The starting design is a 65-residue helical minibinder that lays its second and third helices against the pentacotripeptide-repeat region of a PRORP domain-containing protein from the BOP clade. All structures and binding effects described here are computed, and none has been measured.

Target: MKRTEEALGVLLHRMPDDLPNAISYSVILKSFCDSGRSQLALDLLQMMAKKGADHSPDVVAYNMVIDGFFKEGEVSKACDLFHEMIQQGVVPTVVTYNSVIDALCKARAMDKAEVVLRSMVHNGVHPNTVTYNSLIQGLWDS

Starting binder: MSRAAFDALSPSEKEAFARLLLLVGRLLDRVPDPAEQRRLYRRWDRAKPRVREFIEDPLERLERQ

In silico complex, binder last:
């Protein structure tokens, strides 16, 4: 129902300080991403960031939209959002790094995969078995 | 990666591949669990001699730097 999602966008624009918690945002973000409309999810996520600390997106919210962009083939948008989350002070987890590295390897974007892997190490997030398996598969098996 | 897939890369993509390969190799040396390191090295080393055969020029450039 495309009009339902448009109505949600209007309601979220007009909602005051009692906006639903992060769980409610996650449902709406997931709906946009699952319908291939990750740009709308990004618009919502950026609106959340503007409303201040109580509404600021967490790691889960960023991960969802990043993954949505990868599924839609929007590799550059996914990477831009990943770096934006860091700039906004949202610290990526090992799960975040692994998902991004795996998607970049599958897209054959090795220059971007190198940058993300260096960021992972620089920020003290240690690569684990999942990280290495994605890299080995990307370099050797794909 | 096949030889044909590598040959289709641009020069900058070939160097990005080589940089990533060297970085991963260095990080594998630091895997703390010996059993995990051995499993990862087995996959890594199975392909490495054949891949080095066709990426020699990018690797040599990076190693000289």
């Amino acid at each position: 129902m495309k009009r339902t999602e448009e109505a949600l966008g209007v309601l979220l624009h007009r909602m005051p300080d009692d906006l639903p918690n992060a769980i409610s945002y996650s449902v709406i973000l997931k709906s946009f991403c699952d319908s291939g409309r990750s740009q709308l999810a990004l618009d919502l996520l950026q609106m959340m960031a503007k409303k201040g600390a109580d509404h600021s997106p967490d790691v889960v919210a960023y991960n969802m939209v990043i993954d949505g962009f990868f599924k839609e083939g929007e590799v550059s948008k996914a990477c831009d959002l990943f770096h934006e989350m860091i700039q906004q002070g949202v610290v990526p987890t090992v799960v975040t790094y692994n998902s991004v590295i795996d998607a970049l390897c599958k897209a054959r974007a090795m220059d971007k995969a190198e940058v993300v892997l260096r960021s992972m190490v620089h920020n003290g997030v240690h690569p684990n078995t999942v990280t290495y398996n994605s890299l080995i598969q990307g370099l050797w098996d794909s | 990666m096949s030889r044909a897939a590598f040959d289709a890369l641009s020069p900058s993509e070939k160097e990005a591949f080589a940089r990533l390969l060297l970085l991963v190799g260095r990080l594998l040396d630091r895997v703390p669990d010996p059993a995990e390191q051995r499993r990862l090295y087995r996959r890594w080393d199975r392909a490495k001699p054949r891949v080095r055969e066709f990426i020699e020029d990018p690797l040599e450039r990076l190693e000289r730097q």

Binder positions run from 1 to 65, and every residue named with a number above 100 belongs to the target. On binder helix 2, L20, L23, V24 and L27 cover a largely nonpolar stretch that includes M110, L117, V121, Y132 and L135, while R19 forms a salt bridge with E114. Helix 3 rests against Y132, I136, L139 and W140, with hydrogen bonds from E36 to T129 and from R43 to N133. This design is the current lead as the trials begin.

Trial 1: what do F17M, V24Y and L27A do in helix 2?

Result: The combination is computed to be strongly unfavorable, and no reliable pose emerges. In the lead, F17 touches L139, V24 touches L135, and L27 spans L117, V121 and Y132. Alanine probably leaves a gap and tyrosine may crowd its site, though the effects cannot be separated.

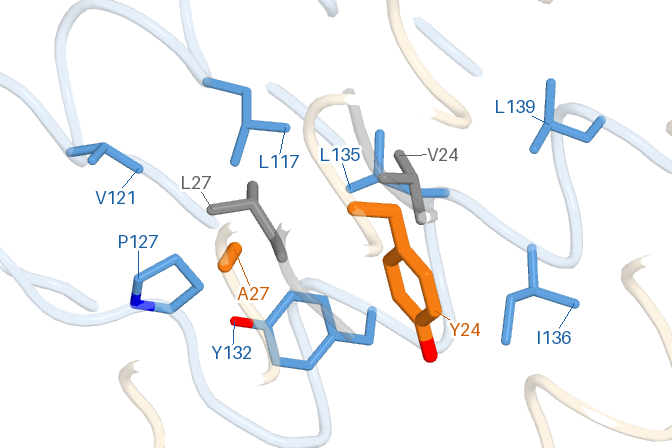
V24Y and L27A near L117, Y132 and L135, with old side chains gray, new ones orange and target residues blue. Throughout, dashed lines are the polar contacts of just the one model drawn; the discussion ignores those that don't recur across predictions.

Trial 2: how do R19T, L23K and K48N fare?

Result: The variant is far less likely to bind, by the model, and its placement is uncertain. Threonine cannot keep R19's salt bridge to E114. L23 lies against L117 and R118, where lysine would bring like charges together. K48 only grazes W140.

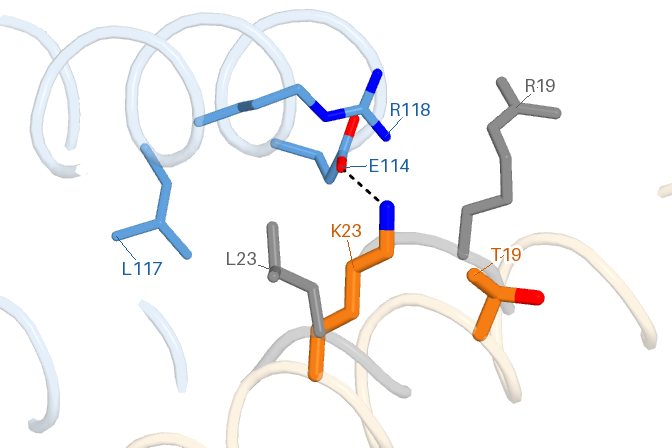
L23K and R19T beside E114, L117 and R118.

Trial 3: what happens with L21V, L23E and L40M?

Result: They are predicted to destabilize the complex severely, leaving no dependable pose. The three leucines cover W140, L117 and R118, and Y132 and I136, respectively. Glutamate might seem a good partner for R118, but it would also put a charge against nonpolar L117.

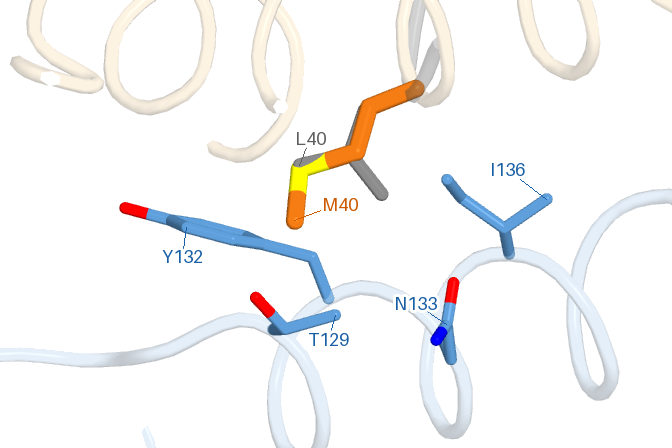
L40M among T129, Y132, N133 and I136.

Trial 4: what comes of F17R and A47V?

Result: The modelled interaction gets stronger, and both mutations enter the current lead. Where F17 touched L139, arginine lies along M110 and hydrogen-bonds to S142. Valine extends position 47's reach from W140 to I136 and L139, plausibly filling space that alanine left. R43 also gains a hydrogen bond to Q137, while L21 loses W140. Either mutation could be responsible for the gain.

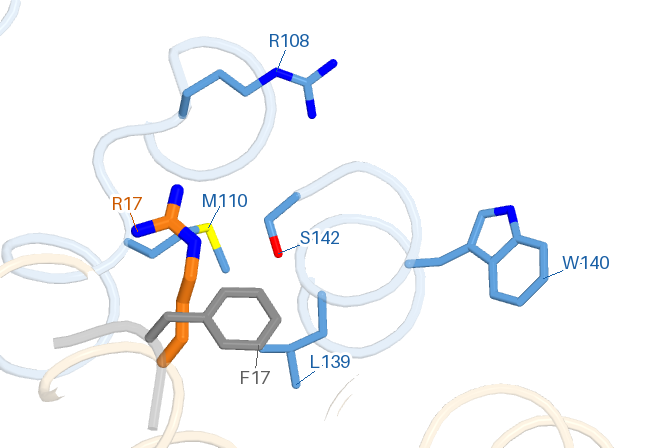
F17R with M110, L139 and S142.

Trial 5: do S2T and L59E, near the ends of the chain, make a difference?

Result: The pair is computed to be unfavorable. Neither position holds a steady contact with the target before or after, so the contacts do not explain the loss.

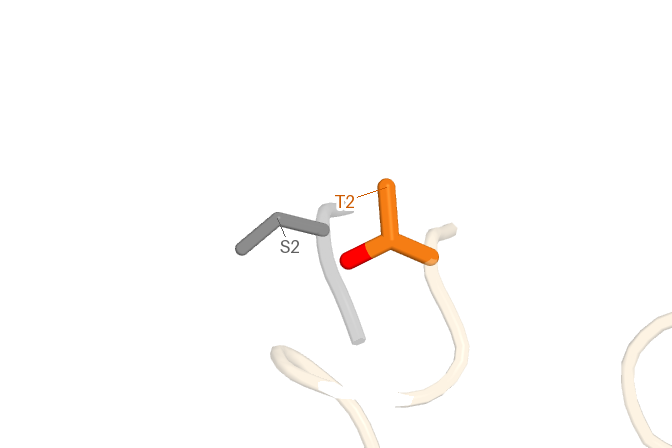
S2T, with no target residue close enough to be drawn.

Trial 6: what about V24L, L27F and V51A?

Result: The modelled interaction gets much weaker, with no trustworthy pose. All three stay nonpolar, but their shapes change. Leucine and phenylalanine may fit poorly around L135 and Y132, and alanine may fall short of L139, which V51 touches in the lead.

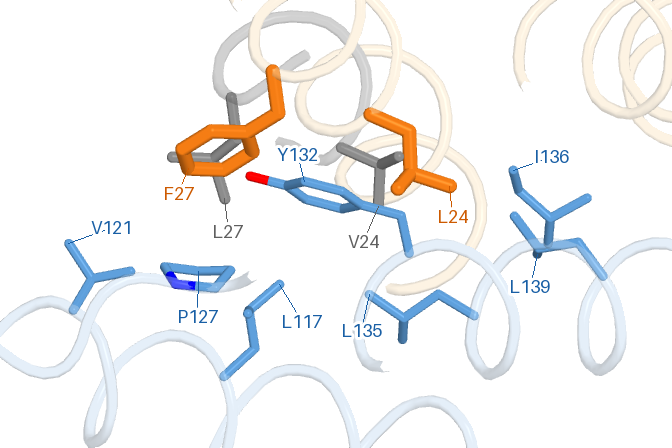
L27F and V24L near L117, V121, Y132 and L135.

Trial 7: how does the lead respond to R17V, E36D and R50K?

Result: It becomes much less likely to bind, by the model. V17 keeps M110 but loses S142. D36 still touches T129 without E36's hydrogen bonds, and K50 stays on W140 without R50's bond to its backbone. Each replacement is shorter, and the lost polar contacts may add up.

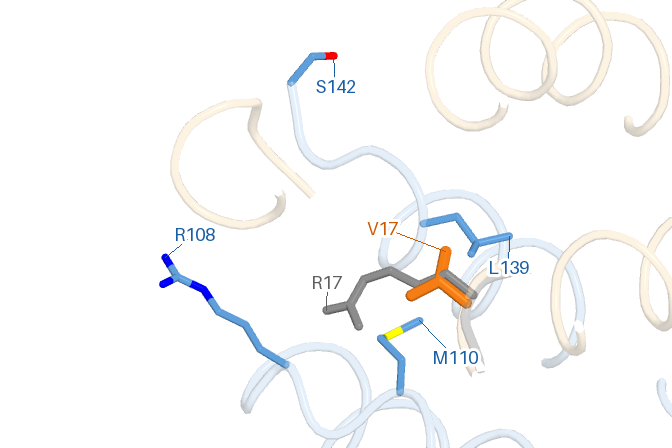
R17V with M110, L139 and S142.

Trial 8: what is the effect of D7A, V24I and R50M?

Result: They are predicted to stabilize the complex, and all three join the current lead. I24 keeps valine's branched shape and its L135 contact, and also reaches Y132. M50 gives up the backbone hydrogen bond but stays against W140, whose ring suits a flexible nonpolar chain. Position 7 has no steady contact either way. Closer nonpolar packing is a plausible cause, though no mutation is tested alone.

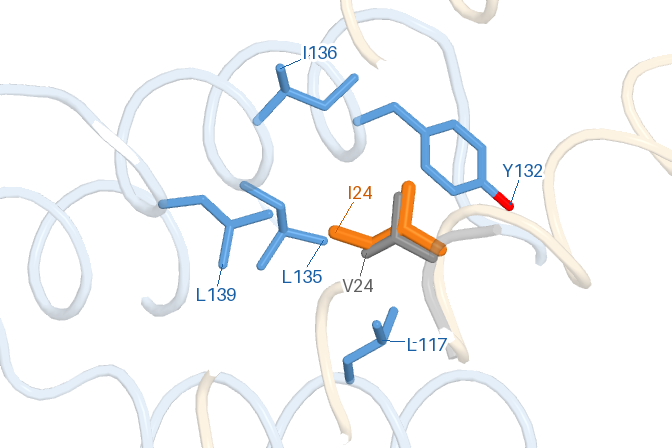
V24I near Y132 and L135.

Trial 9: where do L28K, E36N and V51Y take the design?

Result: The modelled interaction weakens sharply, and the binder has no clear position. Lysine puts a charge where L28 meets Y132, asparagine shortens the side chain that bonds to T129, and tyrosine adds considerable bulk where V51 meets L139. Any of these could contribute.

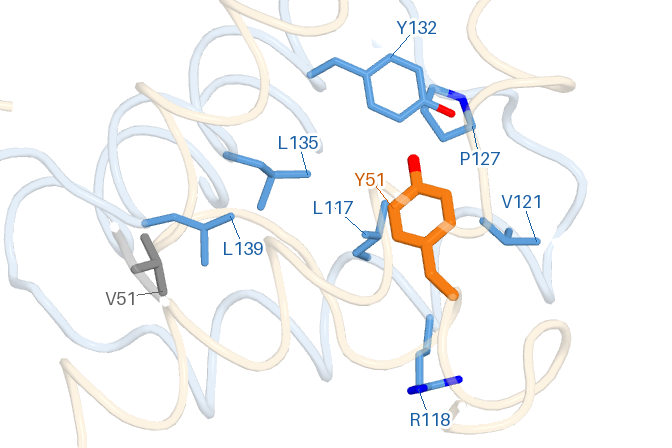
V51Y, laid onto the earlier design's pose, with Y132, L135 and L139.

Trial 10: what follows from S2M and L20Y?

Result: This pair is computed to be highly unfavorable and yields no reliable pose. S2 has no steady target contact, whereas L20 sits among M110, E114, L135 and L139. The likelier culprit is a large, hydroxyl-tipped ring in a site that leucine already fills.

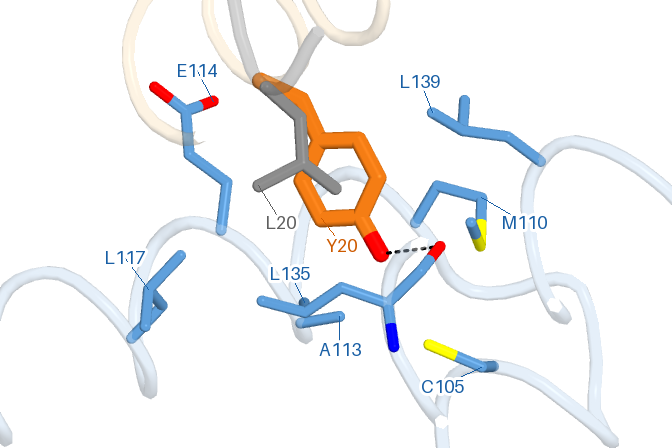
L20Y among M110, E114, L135 and L139.

Trial 11: how do S12A, V31I and R43G play out?

Result: They are predicted to destabilize the complex greatly. Glycine loses R43's hydrogen bonds to N133 and Q137 and most of its contact with I136, and may also loosen helix 3. I31 only brushes Y132 despite being larger than valine. Position 12 remains out of steady contact.

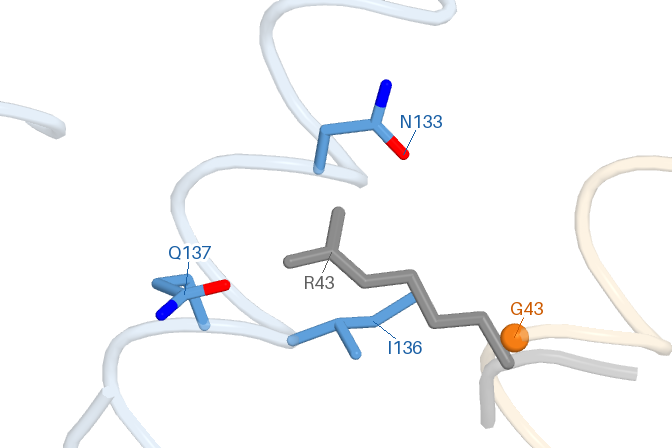
R43G beside N133, I136 and Q137.

Trial 12: what do E36N, V47H and F54V do in helix 3?

Result: Binding is far less likely, by the model. N36 loses the hydrogen bond to T129. H47 gains one to W140 but gives up valine's contact with I136, and V54 no longer reaches W140 as phenylalanine did. The new bond apparently cannot make up for the lost packing.

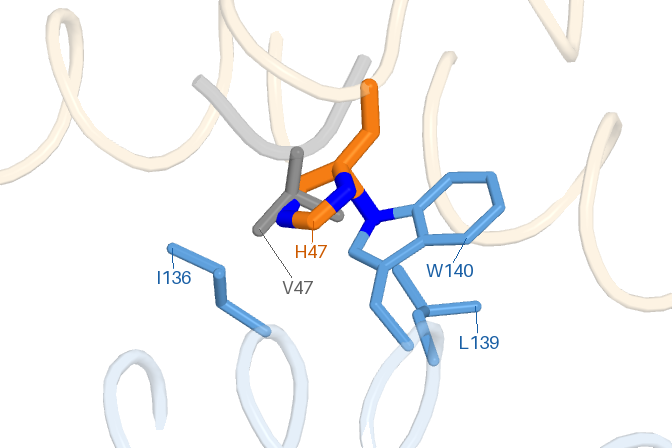
H47 in place of valine (V47H), near I136, L139 and W140.

Trial 13: what if R43G is paired with K14R?

Result: The modelled interaction gets much weaker. Position 14 has no steady contact as lysine or arginine, while G43 again loses N133 and Q137 and scarcely meets I136. Together with trial 11, this points to R43 as an important anchor.

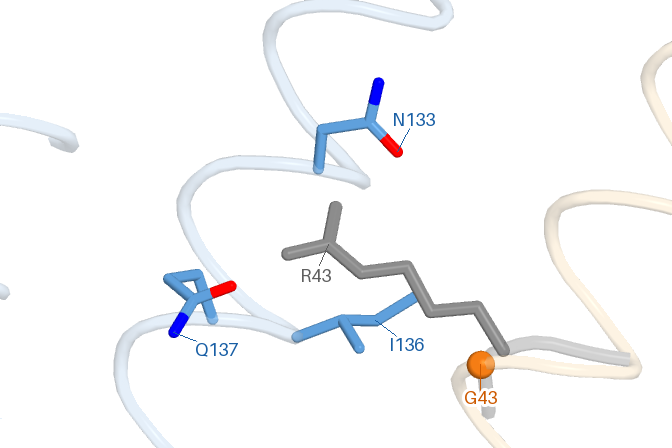
R43G with N133, I136 and Q137.

Trial 14: how does the design take A16Y, I24T and L28M?

Result: The set is computed to be very unfavorable, and no pose is dependable. Tyrosine needs far more room than A16 occupies against D111. Threonine keeps I24's branching but offers Y132 and L135 a hydroxyl and less nonpolar surface. Methionine is a milder swap for L28 at Y132.

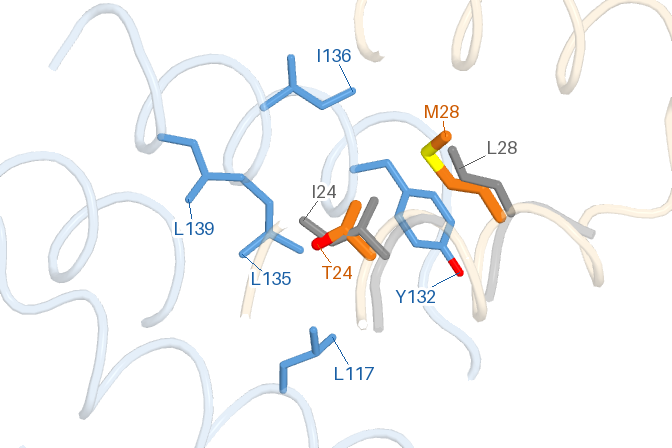
I24T and L28M near Y132, L135 and I136.

Trial 15: what happens with L21N, L27A and F54L?

Result: A large destabilization of the complex is predicted, with the pose unresolved. Asparagine makes L21's contact point on L139 polar, and leucine removes F54's ring from beside W140. As in trial 1, alanine is probably too short to bridge L117, V121 and Y132.

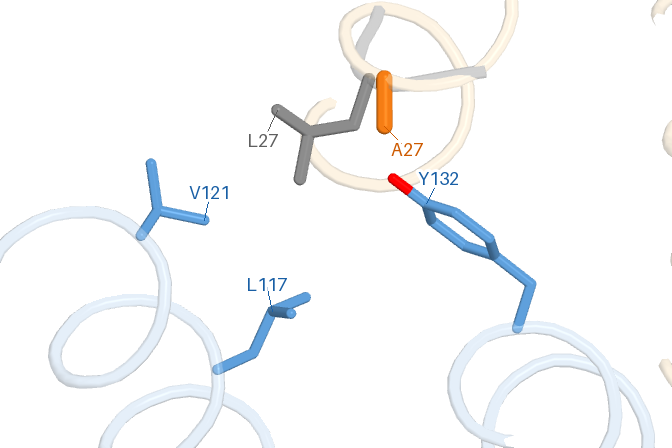
L27A, laid onto the earlier design's pose, with L117, V121 and Y132.

Trial 16: what do M1L, L23E and L27K bring?

Result: The variant is much less likely to bind, by the model. L1 keeps S142 and adds D141. However, E23 hardly meets L117 and loses R118, while K27 retains Y132 but loses L117, V121 and the backbone hydrogen bond. Charges appear ill suited to this nonpolar patch.

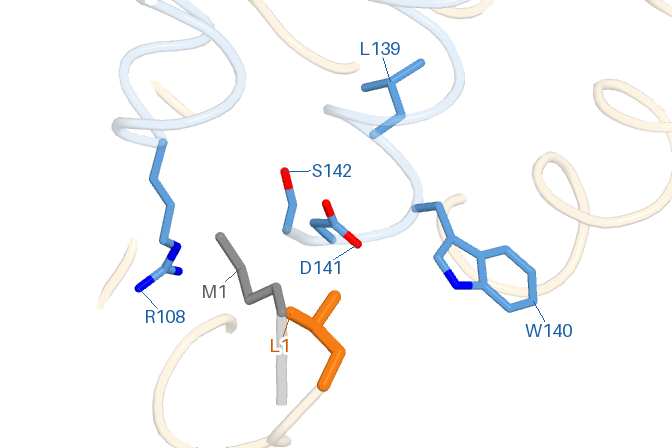
M1L near W140, D141 and S142.

Trial 17: how do L20F, L28W and V47L compare with the lead?

Result: The modelled interaction is far weaker, and the binder cannot be placed reliably. Each mutation enlarges a side chain already in contact: L20 among M110, L135 and L139, L28 on Y132, and V47 on I136 and W140. Crowding is a reasonable guess, echoing L20Y.

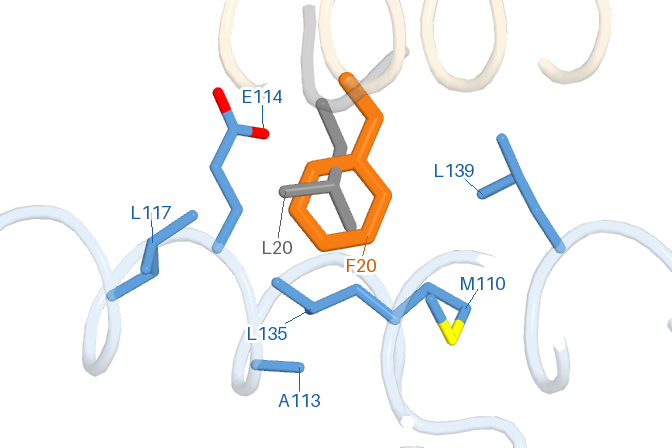
L20F among M110, E114, L135 and L139.

Trial 18: what changes with E36R and V51I?

Result: The pair is computed to be about neutral, so the current lead stays. R36 loses the hydrogen bond to T129, while I51 adds W140 to valine's contact with L139. The effects may cancel, or both may be small. Either way, the T129 bond seems dispensable here.

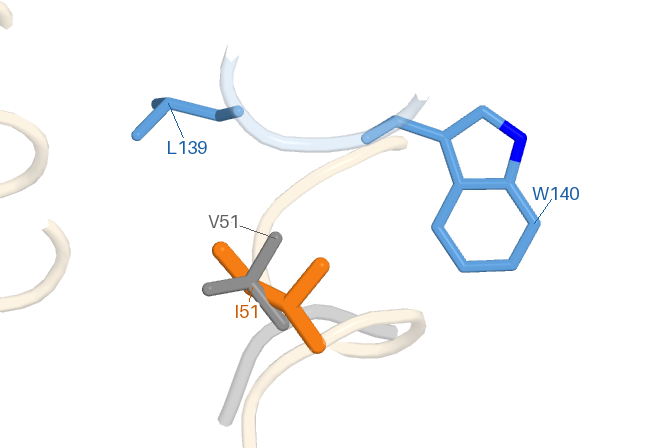
V51I beside L139 and W140.

Trial 19: what is the outcome of L23E with L28I?

Result: They are predicted to destabilize the complex markedly. E23 again loses R118 and nearly all contact with L117, forming no salt bridge. I28 only skims Y132 and I136, and I24 loses Y132 too, suggesting that helix 2 sits less snugly.

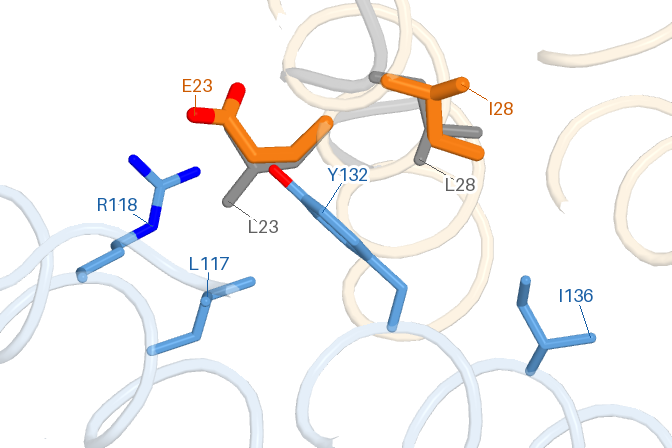
L23E and L28I with L117, R118, Y132 and I136.

The best design overall comes from trial 8 and carries D7A, F17R, V24I, A47V and R50M. By the model, it is far more likely to bind than the starting design, and its interface is predicted with confidence.

Final binder: MSRAAFAALSPSEKEARARLLLLIGRLLDRVPDPAEQRRLYRRWDRVKPMVREFIEDPLERLERQ

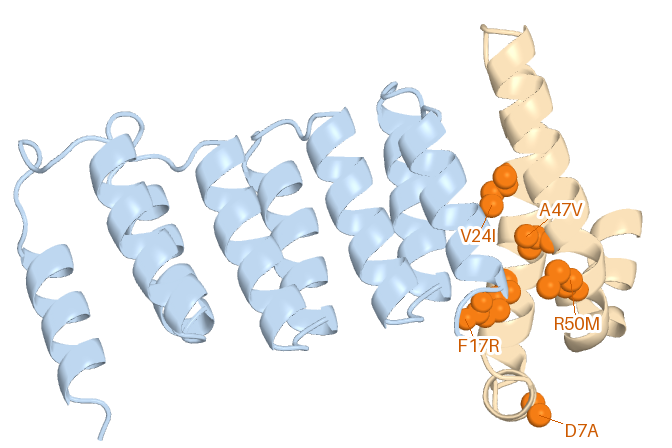
The final complex, with the target pale blue, the binder pale orange and the side chains that differ from the start as orange spheres.

The predictions favor a closely fitted nonpolar core on helix 2: leucine at 20, 23, 27 and 28 and isoleucine at 24, covering the target's M110, L117, V121, Y132 and L135. On helix 3, they favor valine at 47, methionine at 50, valine or isoleucine at 51 and phenylalanine at 54, gathered around I136, L139 and W140. Arginines suit the margins, with R17 lying on M110 and L139 in the final design, R19 pairing with E114, and R43 bonding to N133 and Q137.

Most mutations were tried in groups, so the lessons for single positions remain inferences. The predictions argue against aromatic rings at 20, 24, 27 or 28, charges at 23, 27 or 28, alanine at 27 and glycine at 43. Where the core has room to grow, they favor small nonpolar steps, such as alanine to valine or valine to isoleucine.